# Mutating a minibinder against a Ramlibacter YceI family protein

Target, a YceI family protein from Ramlibacter (possibly a single domain of it): MNQVQQGTRRAASAVAAILAALSVASCGGGDPYTGLWQGTVDGNRAASAIVLGDGTYYLKYAPSASSPGGLVRGTGEFRGATFTSTDGIDFRFAYPPQAPATARITGKLGGHQTVSGKINAAPFSLTYVKPFDPDARLADLAGSYPGEVTFSLGLRQTTFDVTADGKLSTVLNGCTITGQVVPRNDDAFDLTIQFAGSPCVFPGAVFRGAALYSHDLQQLDAAVVNASFGQAITFTASRKQP

Starting binder, 64 residues: EEIIFNMLVFNIAMMPPDEVPFPPKEFLLERFGPDGERRFAEFFRERMGDHPAKMAELEEYLRA

Computed backbone of the complex, before any changes:
Amino acid sequence: MNQVQQGTRRAASAVAAILAALSVASCGGGDPYTGLWQGTVDGNRAASAIVLGDGTYYLKYAPSASSPGGLVRGTGEFRGATFTSTDGIDFRFAYPPQAPATARITGKLGGHQTVSGKINAAPFSLTYVKPFDPDARLADLAGSYPGEVTFSLGLRQTTFDVTADGKLSTVLNGCTITGQVVPRNDDAFDLTIQFAGSPCVFPGAVFRGAALYSHDLQQLDAAVVNASFGQAITFTASRKQP
Amino acid sequence: EEIIFNMLVFNIAMMPPDEVPFPPKEFLLERFGPDGERRFAEFFRERMGDHPAKMAELEEYLRA
């Protein structure tokens, strides 16, 4: 075996842990880019993204004076220094509603772990910030999370309650929204939310996406989508101290 | 089309009634054709039928 690969072979138990660390911290051709990214779209619109271990991403971008903000969800991969995604869907936060648009992303990894390129015709630049929190366990999420929900008509304040087994709930405008948080193998979480029956307009509607928990901030961030409603919902909140 | 209609009604349902503006009638016509205003009114009546003030606002909107 070659030495780059083989630096981990002879101490299999410790080498497996070192290989996981090398995947997070090293160069080498694996996919060490799972985690949080931040930067801009169109030169001055703030943007942030999470990239999951399977290549799924959620990219949120700010509104400008002339264009709505939104959320792009898709899958992509690096081939060498080139990132490509051909299945992206851009869920715009606009009123009157705009249909979701297809989004093609092509980008090039350069220095300082920065990917630059285009989302359709719009230039972007995102820099890798950090991996997902490896210490975030499902039971650690339990608590009350006052925060902001974002969708097409803007921001709503609400409180999500999360149980130790990952059940999530809130009430918006009389409608009960429930959900489930499930750990992933990349230190992020899968999130499903569902609108309960009456008086919710779309009883049984299901939104799916991802969440991350920042242990040192006690902060939960999430993005979910439903293509049938052309909607994305994002949420950011910090756990309330007792 | 149907996706856009679902987006419209979803947004109305997620906001308090006083915070959602009525869509421009031109939007309803352009996106949903001649029946767009009727379809919107049917949804609004089903959702807000218990709110006389909102029903009065709807009827004024439809007359304008």

The site is largely hydrophobic. One side is a target loop running from Ala94 to Pro100, which includes Tyr95, Pro96 and Pro97. The other is an aromatic cluster of Phe151, Phe195, Phe202, Phe207 and Phe229, with Leu153 nearby. The starting binder lays its first helix across both, with further contacts from the following loop and its other two helices. Binder residues are numbered up to 64, and every higher number belongs to the target.

All structures and effects on binding described here are computed, and none is measured. Each variant is made from, and compared with, the best design so far, called the template.

## Pro21→Asp

Pro21, in the loop after the binder's first helix, packs against the target's Tyr95 and makes a backbone hydrogen bond to it. With aspartate here, the predicted affinity comes out behind the template's. The variant has no reliable pose, so its contacts are unknown. A charged carboxylate may be a poor neighbor for the aromatic ring.

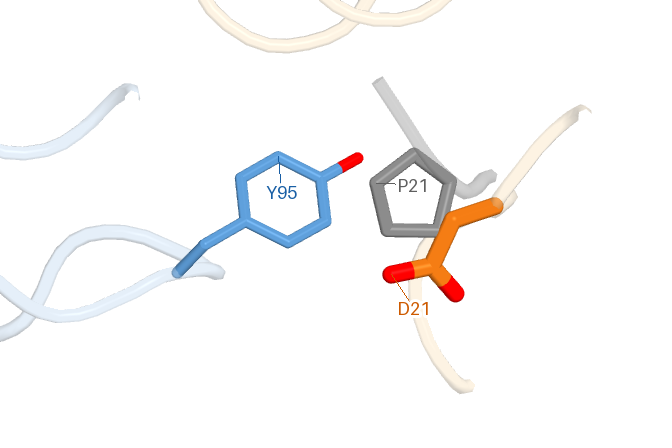
Pro21→Asp beside Tyr95, with the old side chain in gray, the new one in orange and the target in blue. Dashes in these pictures mark polar contacts in a single prediction; the text follows the consensus of the predictions, so the two can differ.

## Pro21→Phe

The same proline against Tyr95 becomes a large aromatic residue. The computed effect on binding is detrimental, again without a dependable pose. Hydrophobicity alone appears insufficient here, and the ring may be too bulky.

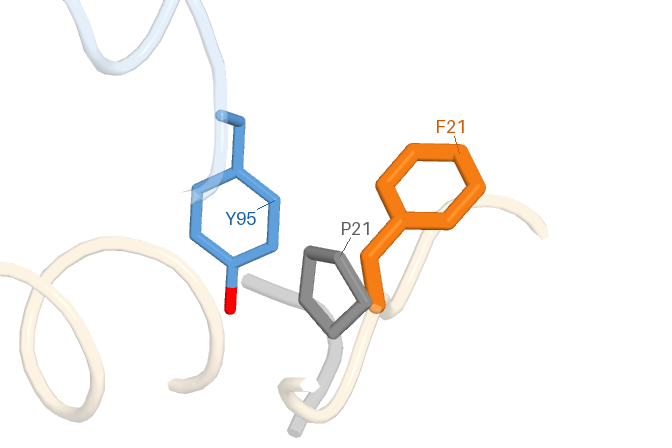
Pro21→Phe, shown with the target's Tyr95.

## Met7→Arg and Pro16→Asp

Met7, in the first helix, packs against the target's Pro97, Gln98 and Gly230, while Pro16, in the loop, rests on Arg156. Should the binder carry both mutations, its affinity is expected to fall. No convincing pose emerges. Arginine may be badly suited to Met7's mostly nonpolar surroundings, but either mutation could be responsible.

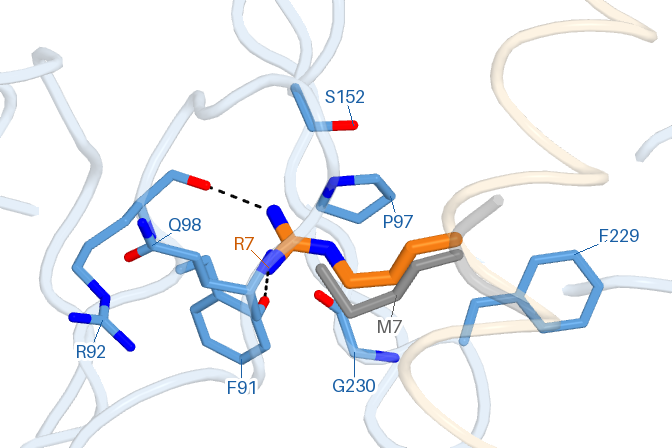
Met7→Arg among target residues including Pro97, Gln98, Phe229 and Gly230.

## Pro21→Ile

A branched aliphatic side chain replaces the proline that packs on and hydrogen-bonds to Tyr95. In the prediction, this seems to help binding greatly, and the variant becomes the template.

Ile21 keeps the backbone hydrogen bond but not the packing. Elsewhere, Ile3 gains contacts with the target's Ser228 and Gly230, and Met7 reaches Pro100. Met14 and Pro16 lose their contacts with Arg156, and Met15 loses its backbone hydrogen bond to Asn173. The benefit may therefore come from a loop shape that reseats the first helix. Since aspartate and phenylalanine do not help, removing proline is not the whole explanation.

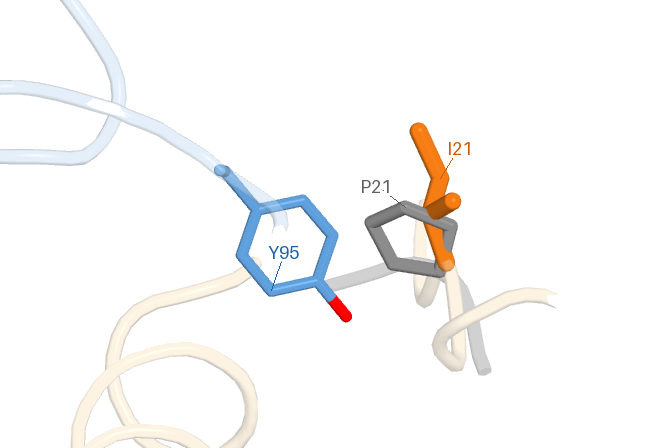
Pro21→Ile beside Tyr95, with the old binder laid onto the new pose.

## Phe10→Tyr and Arg31→His

Phe10, in the first helix, sits among the target's Phe195, Phe202, Phe207, Phe229 and Gln231. Arg31, in the second helix, only grazes Ala99. The computed verdict on the pair is a large loss, with no trustworthy pose. Burying a hydroxyl among phenylalanines is a plausible cost, although His31 may also contribute.

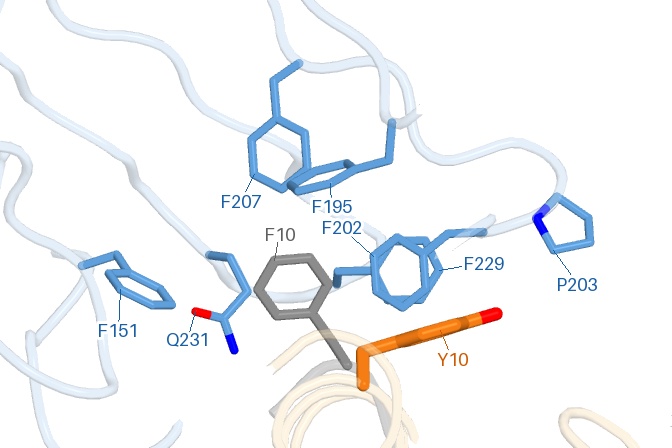
Phe10→Tyr laid onto the template's pose, near Phe195, Phe202, Phe207 and Phe229.

## Ala13→Val

Ala13, in the first helix, packs against the target's Phe202. The valine variant's predicted affinity comes out far behind, and its placement is uncertain. Valine branches close to the backbone, so it may crowd this contact, and it also favors helices less than alanine does.

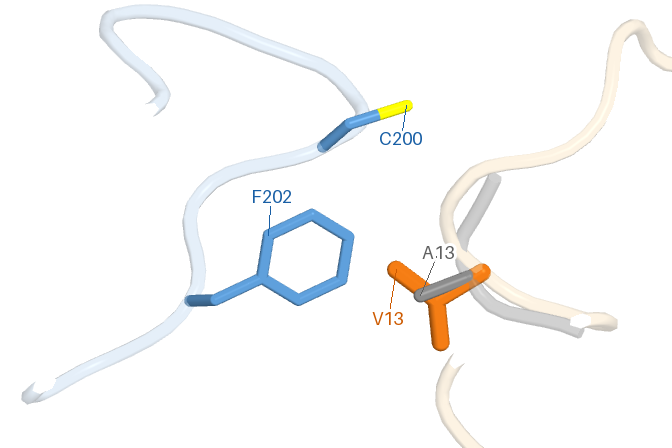
Ala13→Val laid onto the template's pose, beside Cys200 and Phe202.

## Met7→Gln and Met14→Phe

In the template, Met7 touches the target's Pro97, Gln98, Pro100 and Gly230. Met14, at the end of the first helix, occupies a pocket formed by Phe151, Leu172, Cys175 and Phe195. The modelled effect of the two mutations is strongly detrimental.

Gln7 still packs on Pro97 and Gly230 and hydrogen-bonds to the backbones of Gln98 and Gly230, but loses its packing on Gln98 and Pro100. Phe14 keeps the pocket contacts and adds a backbone hydrogen bond to Asn173, while Ile3 leaves Ser228. The new hydrogen bonds may not repay the lost packing, or the rigid ring may fit less well than methionine.

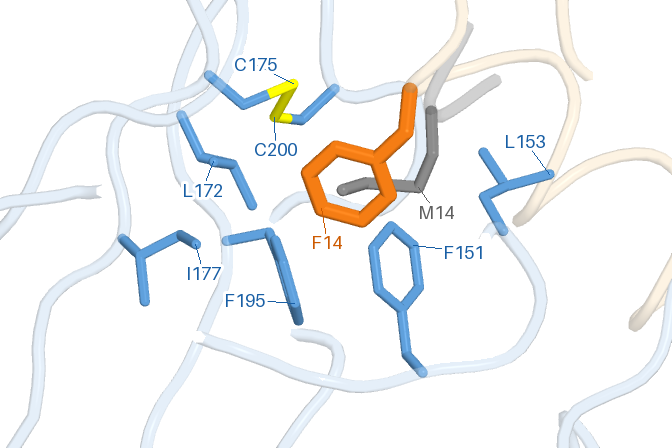
Met14→Phe in the pocket lined by Phe151, Leu172, Cys175 and Phe195.

## Pro24→Ser

Pro24, in the binder's loop, only brushes the target's Pro96. Should the binder carry serine here, its affinity is predicted to fall sharply. No reliable pose is found. So light a contact does not explain the result; proline may instead be holding the loop in shape.

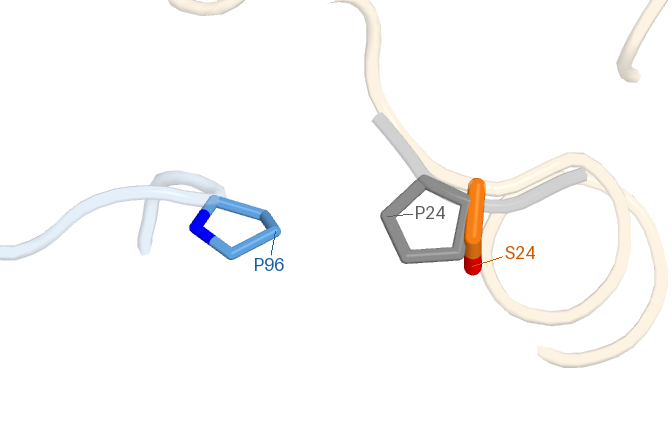
Pro24→Ser laid onto the template's pose, next to Pro96.

## Met14→Gln and Ile21→Val

Met14 fills the pocket between the target's Phe151, Leu172, Cys175 and Phe195, and Ile21 makes its backbone hydrogen bond to Tyr95. Together, these mutations seem to hurt predicted binding badly.

Val21 keeps the hydrogen bond, but Gln14 leaves the pocket for Asn173 and the pose shifts. Ile3 trades Ser228 and Gly230 for Phe202, Ile4 loses Ala99, and Asn6 bonds to the backbones of Cys200 and Val201. A polar amide failing to anchor in a hydrophobic pocket is the likelier cause, though valine is not tested alone.

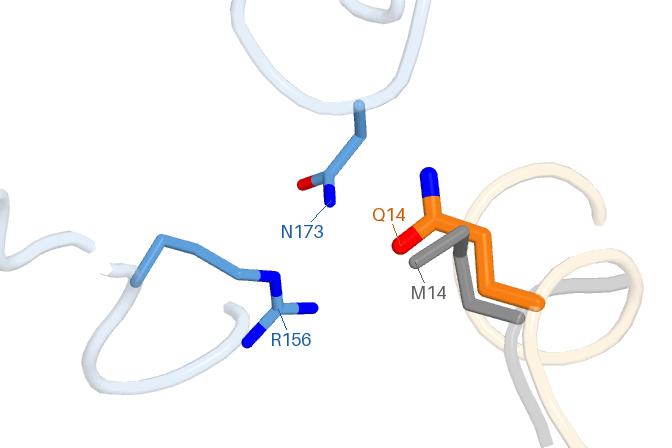
Met14→Gln near Arg156 and Asn173, with the old binder laid onto the new pose.

## Phe10→Gln and Phe27→Met

Phe10 lies in the target's aromatic cluster, and Phe27, in the second helix, covers Pro96 and Pro97. The prediction for the pair is a large loss, and the binder finds no settled position. Both mutations remove rings from nonpolar surfaces, so either could matter. Like tyrosine, glutamine would bring a polar group into the cluster.

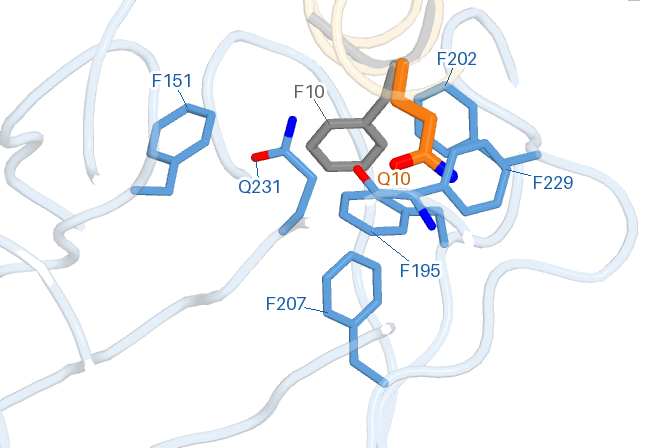
Phe10→Gln laid onto the template's pose, near Phe195, Phe202, Phe207 and Phe229.

## Phe22→Ala

Phe22, in the loop, makes only marginal contact with the target's Tyr95. The alanine variant's computed affinity comes out far behind, without a credible pose. The interface contacts do not account for this, and the ring may be supporting the binder's own structure.

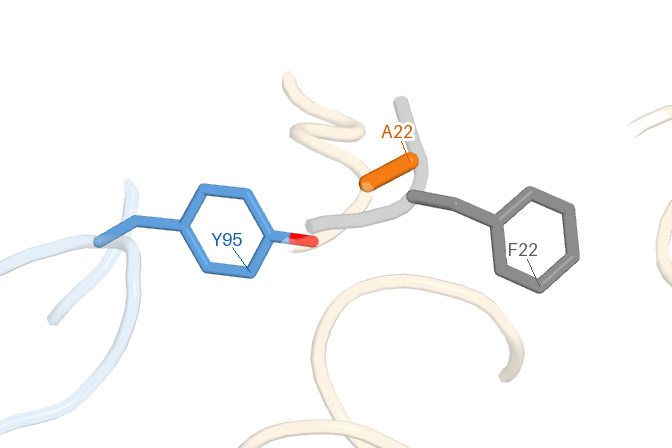
Phe22→Ala laid onto the template's pose, beside Tyr95.

## Ile12→Tyr

Ile12, in the first helix, lies at the fringe of the target's Tyr95. The predicted effect of tyrosine is strongly detrimental, and the pose is uncertain. Again the contacts say little, but a larger ring could disturb how the helix and loop fit together.

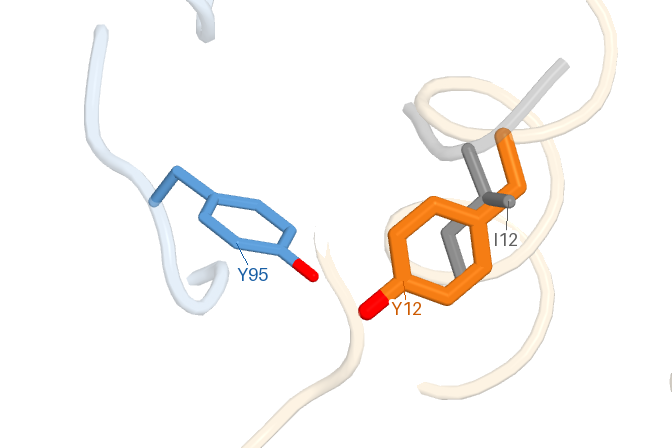
Ile12→Tyr laid onto the template's pose, beside Tyr95.

## Phe22→Trp and Pro23→Glu

Both loop residues touch the target's Tyr95 only lightly. Should the binder carry this pair, its affinity is expected to drop steeply. There is no dependable pose to inspect. A bulkier ring and the exchange of proline for a flexible, charged residue could each upset the loop.

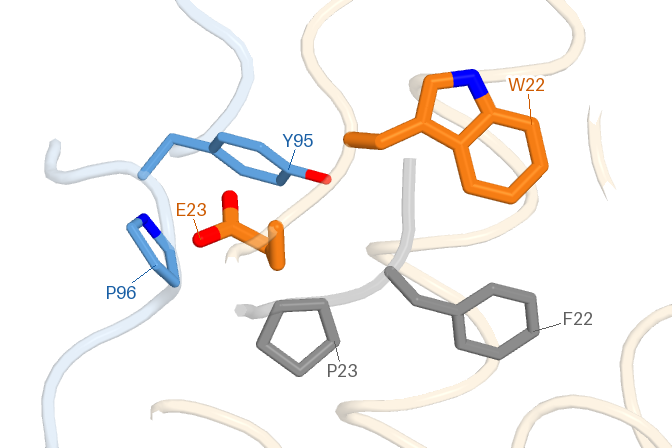
Phe22→Trp and Pro23→Glu, shown with Tyr95 and Pro96.

## Ile4→Leu and Asn11→Gln

In the first helix, Ile4 packs on the target's Ala99, while Asn11 packs on Tyr95 and Leu153 and hydrogen-bonds to Ser152. The pair seems to help predicted binding, and both mutations enter the template.

Leu4 extends its packing to Pro97 and Gln98. Gln11 keeps the earlier contacts, adds packing on Pro97 and Ser152, and reaches the backbone of Ala94 with a hydrogen bond. Met7 also gains Ala99. Both mutations preserve the chemistry while changing the reach, which probably improves the fit, though neither can be credited alone.

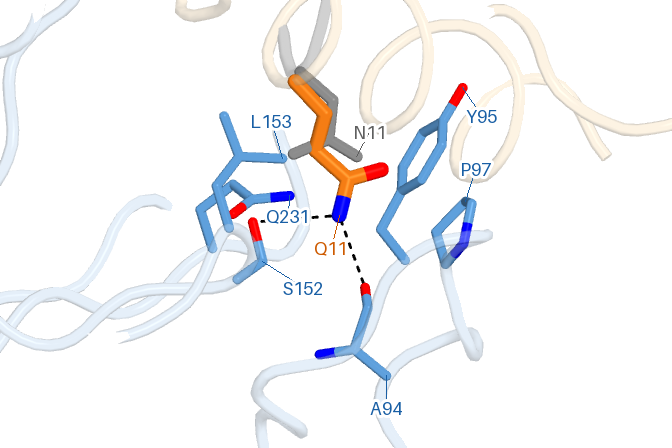
Asn11→Gln among Ala94, Tyr95, Pro97, Ser152 and Leu153.

## Glu1→Met and Arg47→Asn

Glu1, at the binder's N-terminus, has no lasting target contact, and Arg47, in the third helix, just reaches Phe202. The modelled verdict is a loss. Met1 also makes no steady contact, Asn47 packs on Phe202, and the binder's His51 gains a hydrogen bond to the backbone of Pro199. These added contacts do not explain the decline.

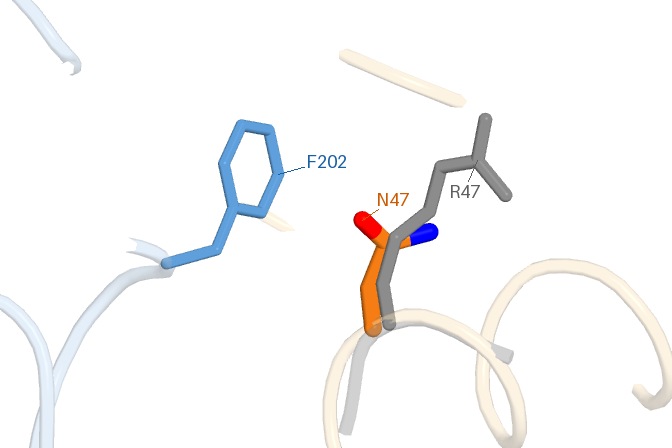
Arg47→Asn beside the target's Phe202.

## Ile3→Leu and Phe22→Pro

Ile3, in the first helix, packs on the target's Ser228, Phe229 and Gly230, while Phe22 skims Tyr95. The variant's predicted affinity comes out behind the template's. Leu3 exchanges Gly230 for Pro100, and Pro22 remains in faint contact with Tyr95. Losing the Phe22 ring may be the cost, as with alanine, but the two mutations cannot be separated.

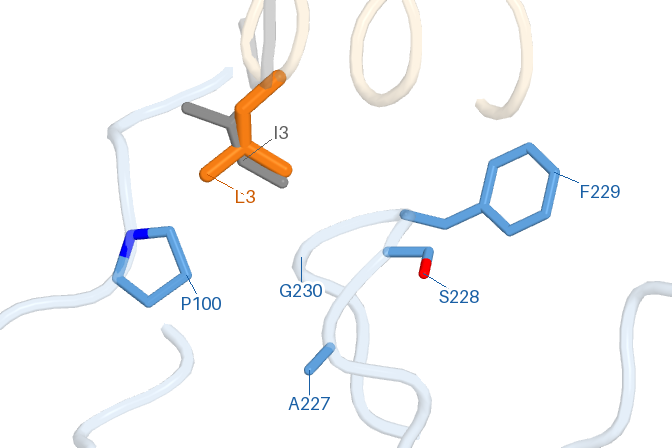
Ile3→Leu near Pro100, Ser228, Phe229 and Gly230.

## The resulting design

The best design carries Ile4→Leu, Asn11→Gln and Pro21→Ile. It is predicted to bind far better than the starting binder, and its interface is modelled with confidence.

Final sequence: EEILFNMLVFQIAMMPPDEVIFPPKEFLLERFGPDGERRFAEFFRERMGDHPAKMAELEEYLRA

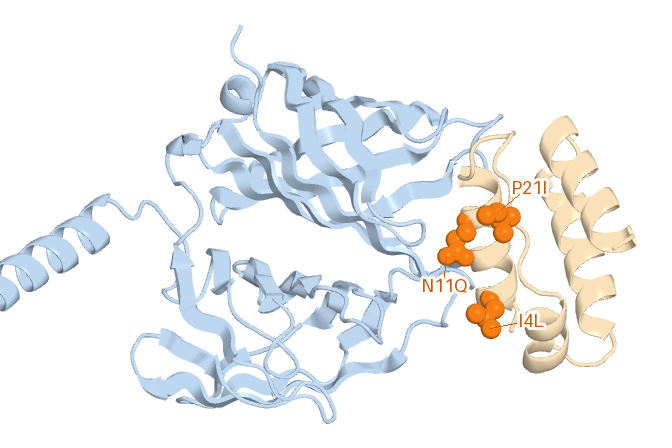
The final complex, with the target in pale blue, the binder in pale orange and the side chains that differ from the start as orange spheres.

## What the target wants from a binder

The predictions favor a mostly hydrophobic first helix spanning the site. Phe10 sits in the target's aromatic cluster, and flexible Met14 fills the pocket of Phe151, Leu172, Cys175 and Phe195. Leu4, Met7 and Leu8 cover the target loop around Pro97, and Ile3 lies against Ser228 to Gly230. Gln11 supplies a polar side chain long enough to bridge Ser152 and the Ala94 backbone. Position 13 does better with small alanine than with valine.

Beyond that helix, the predictions favor isoleucine at 21, with its backbone bonded to Tyr95, over proline, aspartate or phenylalanine. Phe27 remains over the target's Pro96 and Pro97. Ile12, Phe22 and Pro24 are worth keeping despite their light contacts, since single mutations at each bring large predicted losses.

The predictions argue against polar or charged side chains at 7, 10 and 14, and against a ring at 14, although that evidence comes entirely from paired mutations. Extra hydrogen bonds do not by themselves improve predicted binding; the favored designs add them while preserving the hydrophobic packing.